Target, an HTH cro/C1-type domain-containing protein from Eubacteriales: MSVSYKKLFDIMEKRGLKKYWLRQNGINPKVVDALKNNRNVNVSTIMDLCRLLECQPGDLFEYIPDE

Starting design, a 94-residue minibinder: DNGEAILNPRERREVAGNLRFMIVAAKQMVAALRAGDRAAFRSARENFAIIFSDLKEDVGVSAADTVRRLRRVGRGRMSRAQQRIAERTIFELQ

This is the structural model for those sequences.
């Protein structure tokens, strides 16, 4: 696995935001599921999340090198 | 009540909103079946499943409670076919 969105979900938890909030703000259910399961998403999705959460891309994900 | 979750006002709005997304997915499933479009059917069913899973994880609404609420919210919003496919899908997913 080469990406982790743990940082995204940590921010959401801290702010009391659930996955429904992402859907309510226009994030497709499959994209929300991809984020939950640490799968790749489009850079446009990362930009949308940065706008919604008022943060930078580095606040949302980490690169996880394969062994 | 046998599995009906007690919800605060915020949770009630969240559940109602999620049920509306599930209704949209159920409509898409029926439309896909009528068009013979297997890819569209799988896509709509996947969306339905994701939202159903999130209701359980984020709010704690059981499958039975989801069906009960979907019947209430779906009145006047879903055809008989749409309601039937929604309930069948929930049964298959639990």
């Amino acid at each position: 696995m080469s990406v982790s969105y743990k940082k995204l979900f940590d921010i959401m938890e801290k702010r009391g935001l659930k996955k429904y909030w992402l859907r309510q703000n226009g994030i497709n259910p499959k994209v929300v599921d991809a984020l939950k399961n640490n799968r790749n998403v489009n850079v446009s999705t990362i930009m949308d999340l940065c706008r919604l959460l008022e943060c930078q891309p580095g606040d949302l994900f980490e690169y996880i090198p394969d062994e | 009540d046998n599995g009906e979750a007690i919800l605060n006002p915020r949770e009630r709005r969240e559940v109602a909103g999620n049920l509306r997304f599930m209704i949209v997915a159920a409509k898409q499933m029926v439309a896909a079946l009528r068009a013979g479009d297997r890819a569209a059917f799988r896509s709509a069913r996947e969306n339905f499943a994701i939202i159903f899973s999130d209701l359980k994880e984020d709010v704690g609404v059981s499958a039975a409670d989801t069906v009960r609420r979907l019947r209430r919210v779906g009145r006047g919003r879903m055809s008989r076919a749409q309601q039937r496919i929604a309930e069948r899908t929930i049964f298959e997913l639990q």

The site on the target is rich in positive charge, with K18 in a loop and K19, R23, K30 and K36 in helices. Target Y20 and P29 offer surfaces for packing, and D33 adds a negative charge.

The binder meets this site with two helices. On helix 1, E14, N18 and F21 lie against target Y20, with N18 and F21 also reaching target R23. On helix 2, S43, E46, N47, I50 and I51 gather around target P29 and K30, while D54, E57 and D58 each form a salt bridge with target K19.

All structures and outcomes here are computed, and none has been confirmed by experiment. Every mutation is in the binder, and each variant is compared with the working design, meaning the best one so far.

## Variant 1: N47T

Is N47T likely to harm binding?

Prediction: No, it is likely neutral. Binder N47, on helix 2, packs against target P29 and K30 and hydrogen-bonds to K30. Threonine keeps only the P29 contact, but binder E46 now forms a salt bridge with the lysine, which may offset the loss. The starting sequence remains the working design.

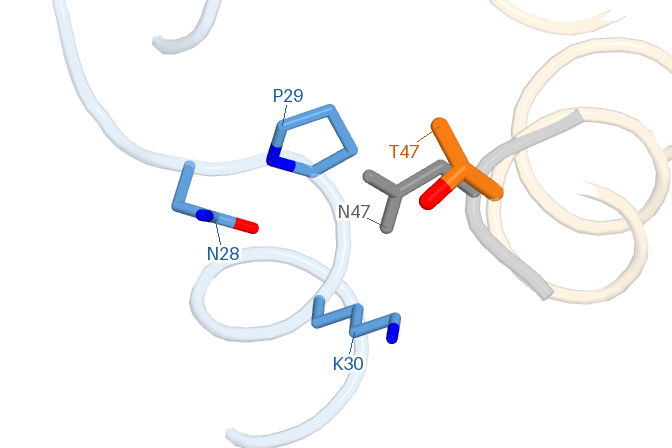
N47T beside target N28, P29 and K30, with the old side chain in gray, the new one in orange and target residues in blue. These views use one predicted model apiece and draw its polar contacts as dashes; some don't hold up in repeat predictions, and the text doesn't count them.

## Variant 2: N47D

Does N47D compromise recognition of the target?

Prediction: No, recognition improves. Aspartate is nearly the same shape as asparagine and still rests on target P29, but the hydrogen bond to target K30 becomes a salt bridge. Adding a complementary charge without adding bulk is the likely source of the gain. N47D enters the working design.

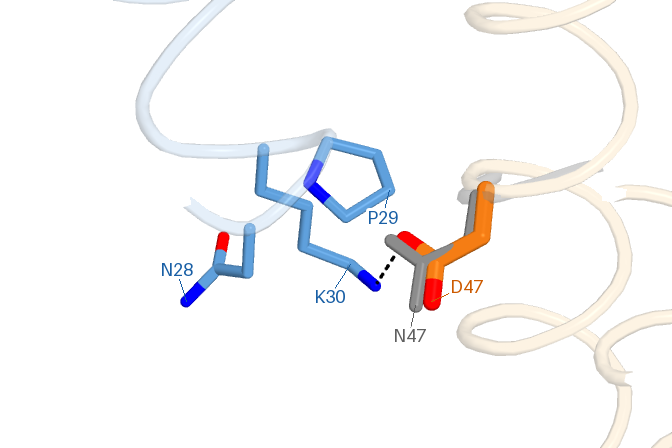
N47D with target N28, P29 and K30.

## Variant 3: R12S/F91Y

Would R12S/F91Y tighten or loosen the grip on the target?

Prediction: Neither, most likely. Binder positions 12, on helix 1, and 91, on helix 4, make no lasting contact with the target before or after mutation. Binder E14 loses a contact it has with target K18 in the working design, at no apparent cost. Neither mutation is kept.

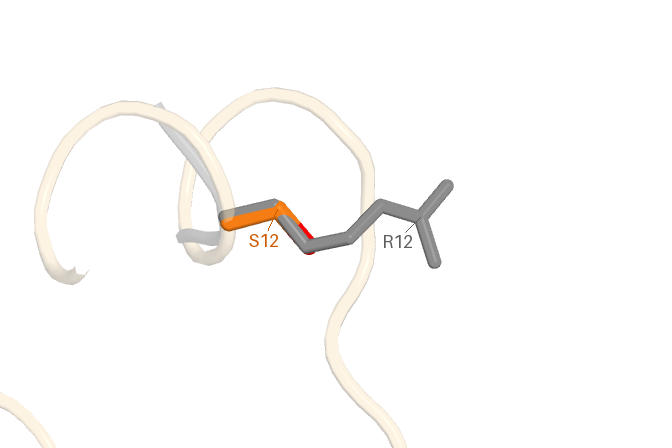
R12S, with no target residue near enough to be drawn.

## Variant 4: D54N

How does D54N change binding?

Prediction: It erodes binding severely. Binder D54, on helix 2, lies against target K19 and R23 and forms a salt bridge with R23. With asparagine there, the binder cannot be reliably placed on the target. Since the two side chains are so alike in size, the negative charge is probably what this position needs. D54 stays.

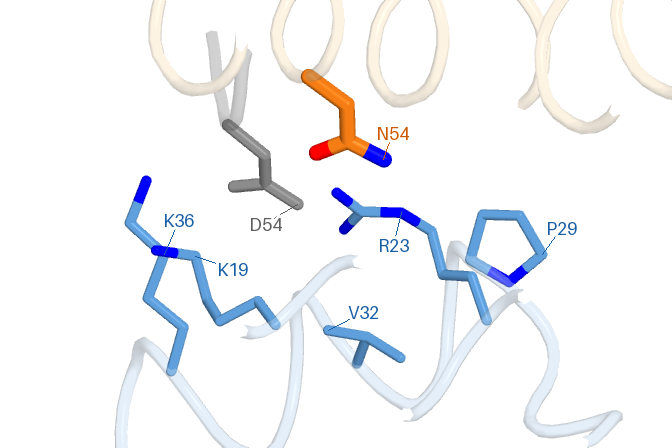
D54N with target K19, R23, P29, V32 and K36.

## Variant 5: L55I

What is the expected affinity change for L55I?

Prediction: None to speak of. Although binder position 55 directly follows D54 on helix 2, neither leucine nor isoleucine there touches the target consistently. Neighbors in a helix point in different directions, so one can be central to an interface while the next plays little part. The working design keeps L55.

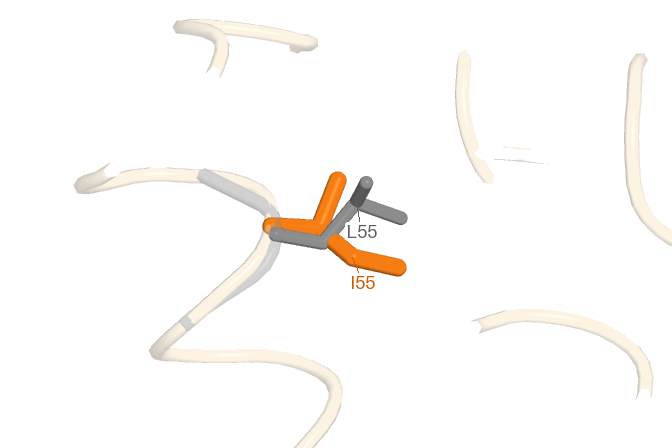
L55I, with no target residue within drawing range.

## Variant 6: S43D/D47N

Is S43D/D47N likely to be harmful to binding?

Prediction: Yes, very harmful. The pair moves a negative charge one turn back along helix 2. Binder D43 forms a salt bridge with target K30, but the hydrogen bonds that S43 made to that residue, including a backbone one, are gone. Binder N47 packs against target P29 and K30 without a salt bridge.

A charge partner for target K30 therefore seems insufficient unless it is well placed. D47N undoes an earlier gain and S43D is not tested alone, so the share due to S43D is uncertain. Both are discarded.

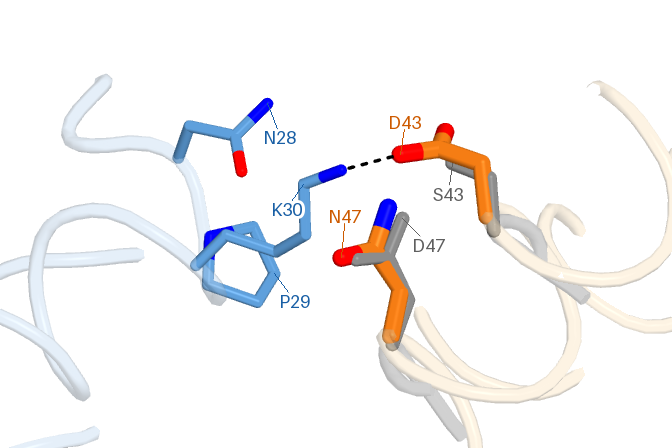
S43D and D47N with target N28, P29 and K30.

## Variant 7: D47S

Does D47S compromise recognition of the target?

Prediction: Yes, badly. Serine still touches target P29 but gives up the salt bridge with target K30. Backbone hydrogen bonds also disappear between binder S43 and target K30 and between binder D58 and target K19. These lie far apart on helix 2, which suggests that D47 helps seat the whole helix. D47 is retained.

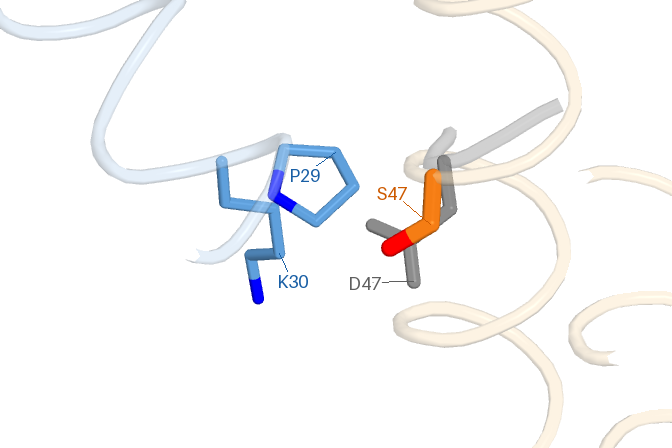
D47S with target P29 and K30.

## Variant 8: E14K

Would E14K strengthen or weaken the hold on the target?

Prediction: Weaken it greatly. Binder E14, on helix 1, packs against target K18 and Y20, and the lysine variant has no dependable bound arrangement. Although E14 forms no salt bridge, reversing its charge beside a lysine-rich surface plausibly introduces repulsion. The working design is unchanged.

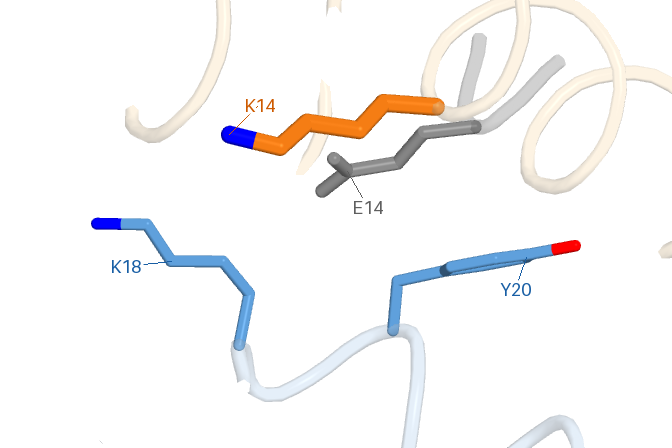
E14K with target K18 and Y20.

## Variant 9: E14K/S53A

What does E14K/S53A do to binding?

Prediction: It sharply reduces binding. Binder S53, on helix 2, only grazes target K36, and the double mutant again yields no reliable complex. E14K alone is enough to produce this result. S53A does not rescue it, and its own effect remains unknown. Neither is carried forward.

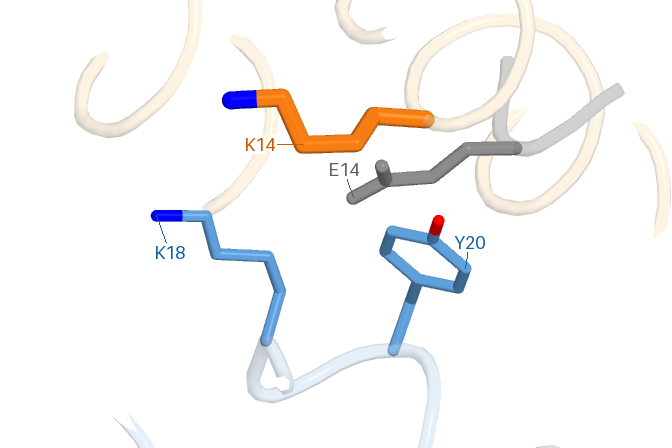
E14K, one mutation of the pair, with target K18 and Y20.

## Variant 10: D47E

What affinity change is expected for D47E?

Prediction: A decrease. Glutamate keeps the negative charge and packs against target P29 and K30, yet it forms no salt bridge with the lysine. The backbone hydrogen bond between binder S43 and target K30 is also lost. The extra methylene probably puts the carboxylate in the wrong place, so length appears to matter alongside charge. Aspartate stays.

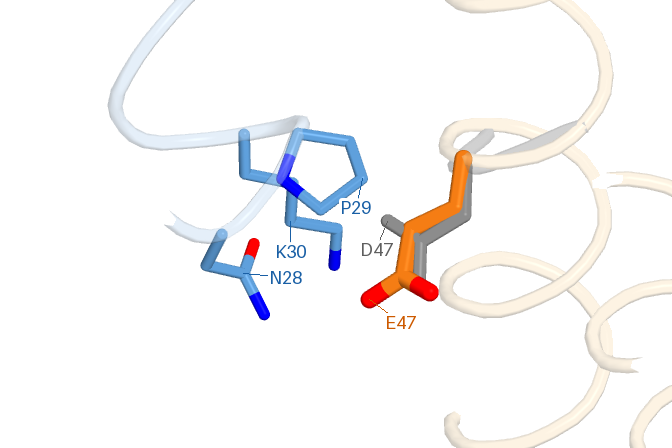
D47E with target N28, P29 and K30.

## Variant 11: E14Q/D47W

Is E14Q/D47W likely to hurt binding?

Prediction: Yes, severely. No trustworthy placement on the target emerges. E14Q removes a negative charge near target K18 and Y20, while D47W replaces the salt-bridge partner of target K30 with a bulky ring next to target P29. Either could be damaging, and this variant cannot separate them. Both are dropped.

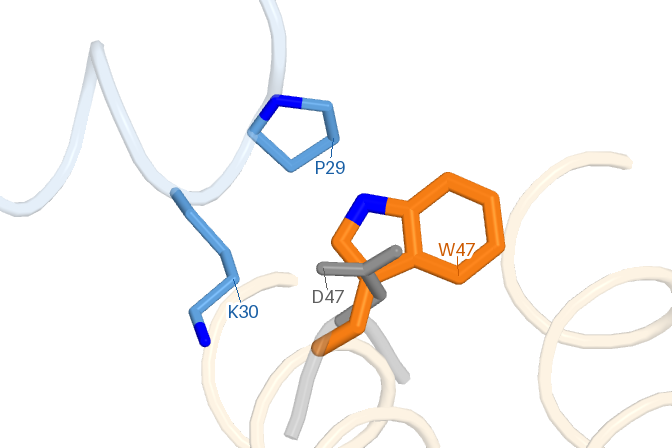
D47W with target P29 and K30.

## Variant 12: E14D/E57K

Does E14D/E57K impair recognition of the target?

Prediction: Yes, recognition is heavily impaired. The complex can no longer be modelled with confidence. Binder E57, on helix 2, forms salt bridges with target K19 and K36, and a lysine there would be expected to repel both. E14D keeps its charge but shortens the reach toward target K18 and Y20. The charge reversal is the more obvious suspect, though neither mutation is isolated. The working design stands.

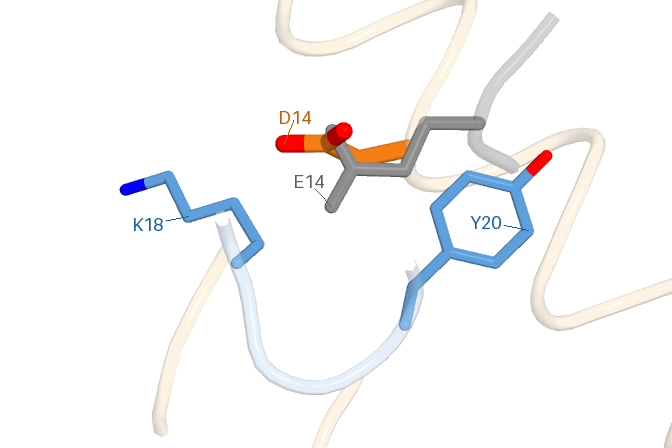
E14D with target K18 and Y20.

## Variant 13: D58N

Would D58N tighten or loosen the grip on the target?

Prediction: Loosen it considerably. Binder D58, on helix 2, packs against target K18 and holds target K19 through both a salt bridge and a hydrogen bond to its backbone. Asparagine can hydrogen-bond but carries no charge, and the variant finds no convincing bound position. As at binder position 54, the carboxylate itself seems to be needed. D58 is kept.

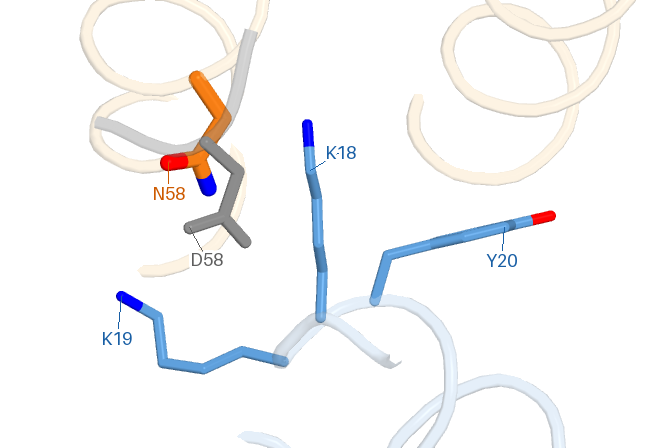
D58N with target K18, K19 and Y20.

## Variant 14: E57L

How does E57L affect binding?

Prediction: It weakens binding substantially. The salt bridges to target K19 and K36 vanish, and leucine makes no lasting contact in their place. Binder D58 also loses its packing against target K18 and its hydrogen bond to the backbone of target K19. This suggests that E57 both pairs with the lysines and steadies its neighbor, so that losing the acid is costly even without a charge reversal. E57 remains.

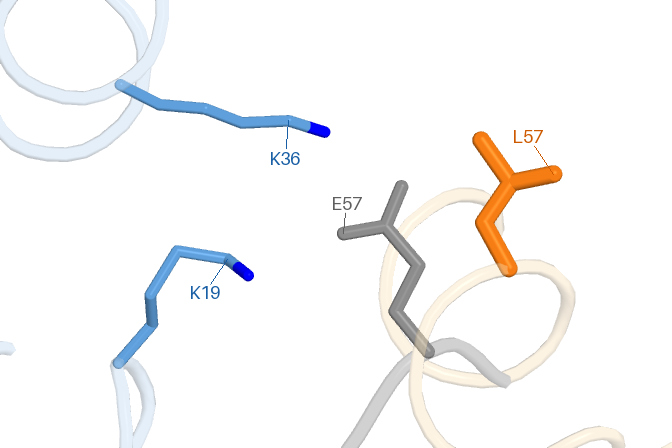
E57L with target K19 and K36.

## Variant 15: F21L

What is the expected affinity change for F21L?

Prediction: A large decrease. Binder F21, on helix 1, packs against target Y20 and R23, and with leucine the binder has no well-defined position on the target. A flat aromatic ring suits both a tyrosine and the planar end of an arginine. Leucine is also hydrophobic, but it is smaller and branched and probably cannot supply the same surface. The working design keeps F21.

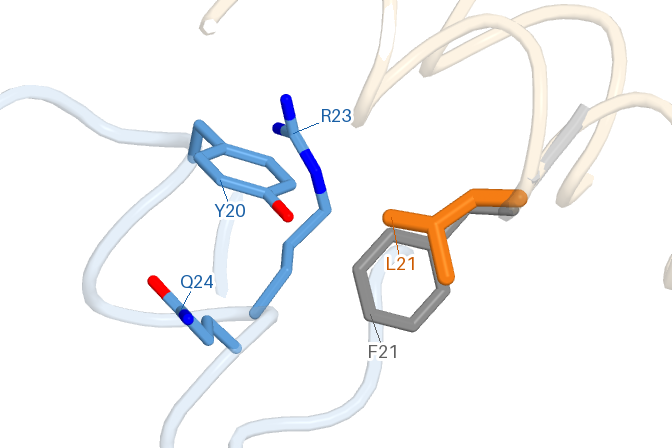
F21L with target Y20, R23 and Q24.

## Variant 16: V59Y/F91Y

Is V59Y/F91Y likely to be harmful to binding?

Prediction: No, it is likely to be highly beneficial. Binder V59, on helix 2, makes no consistent contact, whereas tyrosine reaches target K18 and packs against it. Binder E14 gives up its own contact with that lysine. An aromatic ring can lie along a lysine's hydrocarbon chain and interact favorably with its charge.

Binder position 91 remains out of contact, and F91Y made no evident difference when paired with R12S. V59Y is thus the likelier cause, although it is not tested alone. Both mutations join N47D in the working design.

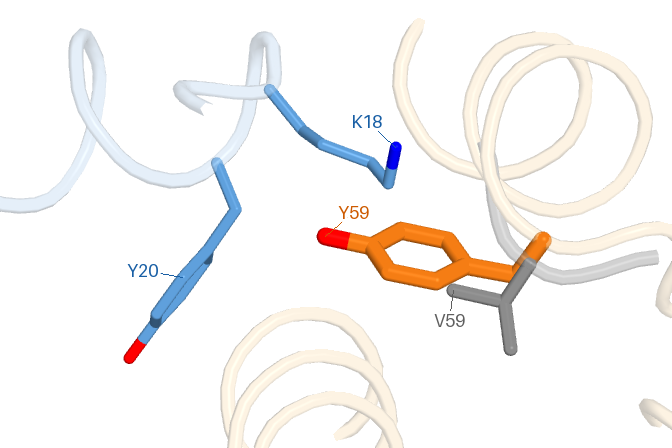
V59Y with target K18 and Y20.

## Variant 17: D47F/D54I

Does D47F/D54I compromise recognition of the target?

Prediction: Yes, drastically. In the working design, binder D47 forms a salt bridge with target K30, and binder D54 does so with target K19 and R23. With both acids replaced by hydrophobic residues, no credible complex is found. The two effects cannot be separated, but the result agrees with the earlier single mutations that removed either charge. Both aspartates stay.

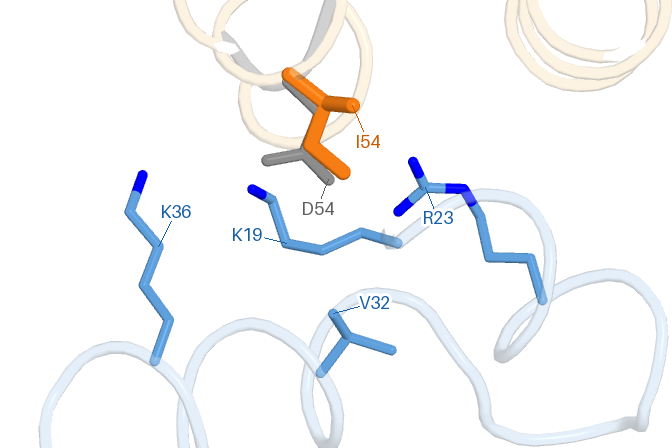
D54I, with the variant overlaid on the earlier design's pose, beside target K19, R23, V32 and K36.

## Variant 18: Y59M

Would Y59M tighten or loosen the grip on the target?

Prediction: Loosen it markedly. Methionine still packs against target K18, so the contacts alone do not explain the drop. The broad, rigid ring of tyrosine may fit the lysine better than a flexible chain does. Because Y91 is present in both designs, the comparison supports a specific contribution from binder Y59, which is retained.

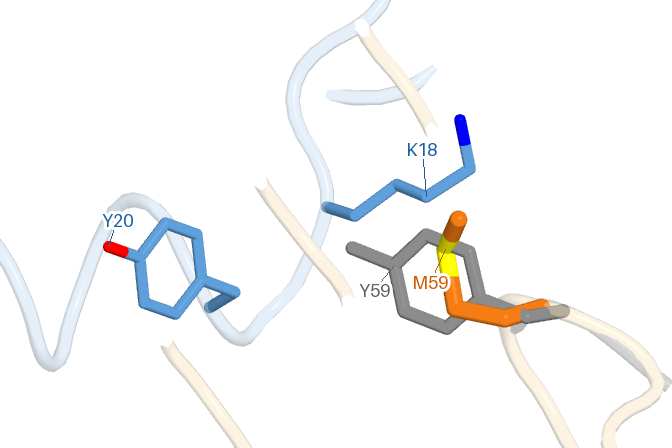
Y59M with target K18 and Y20.

## The resulting design

The best design overall is N47D/V59Y/F91Y: DNGEAILNPRERREVAGNLRFMIVAAKQMVAALRAGDRAAFRSAREDFAIIFSDLKEDYGVSAADTVRRLRRVGRGRMSRAQQRIAERTIYELQ

It is predicted to bind much better than the starting design, and its interface is modelled with confidence. Alongside the contacts of D47 and Y59, it has a hydrogen bond from binder R10 to the backbone of target G16.

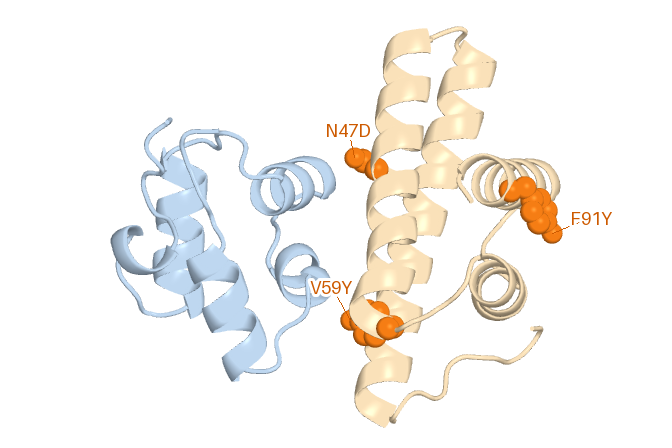
The whole final complex, with the target in pale blue, the binder in pale orange and the side chains that differ from the start as orange spheres.

## What this target wants

The predictions favor a row of precisely placed acids along binder helix 2: D47 for target K30, D54 for target K19 and R23, E57 for target K19 and K36, and D58 for target K19. At position 47, aspartate does better than either the neutral asparagine or the longer glutamate.

They also favor aromatic rings at binder F21, against target Y20 and R23, and at Y59, against target K18. Glutamate is the best-supported choice at binder position 14, beside target Y20. Binder N18, S43, I50 and I51 supply further hydrogen bonds and packing, though none is varied alone. Binder positions 12, 55 and 91 make no steady contact and tolerate the substitutions tried.

The changes to avoid, by these predictions, are neutralizing the helix 2 acids, moving the charge from position 47 to 43, placing lysine against this already positive surface, and exchanging either interface ring for a non-aromatic side chain.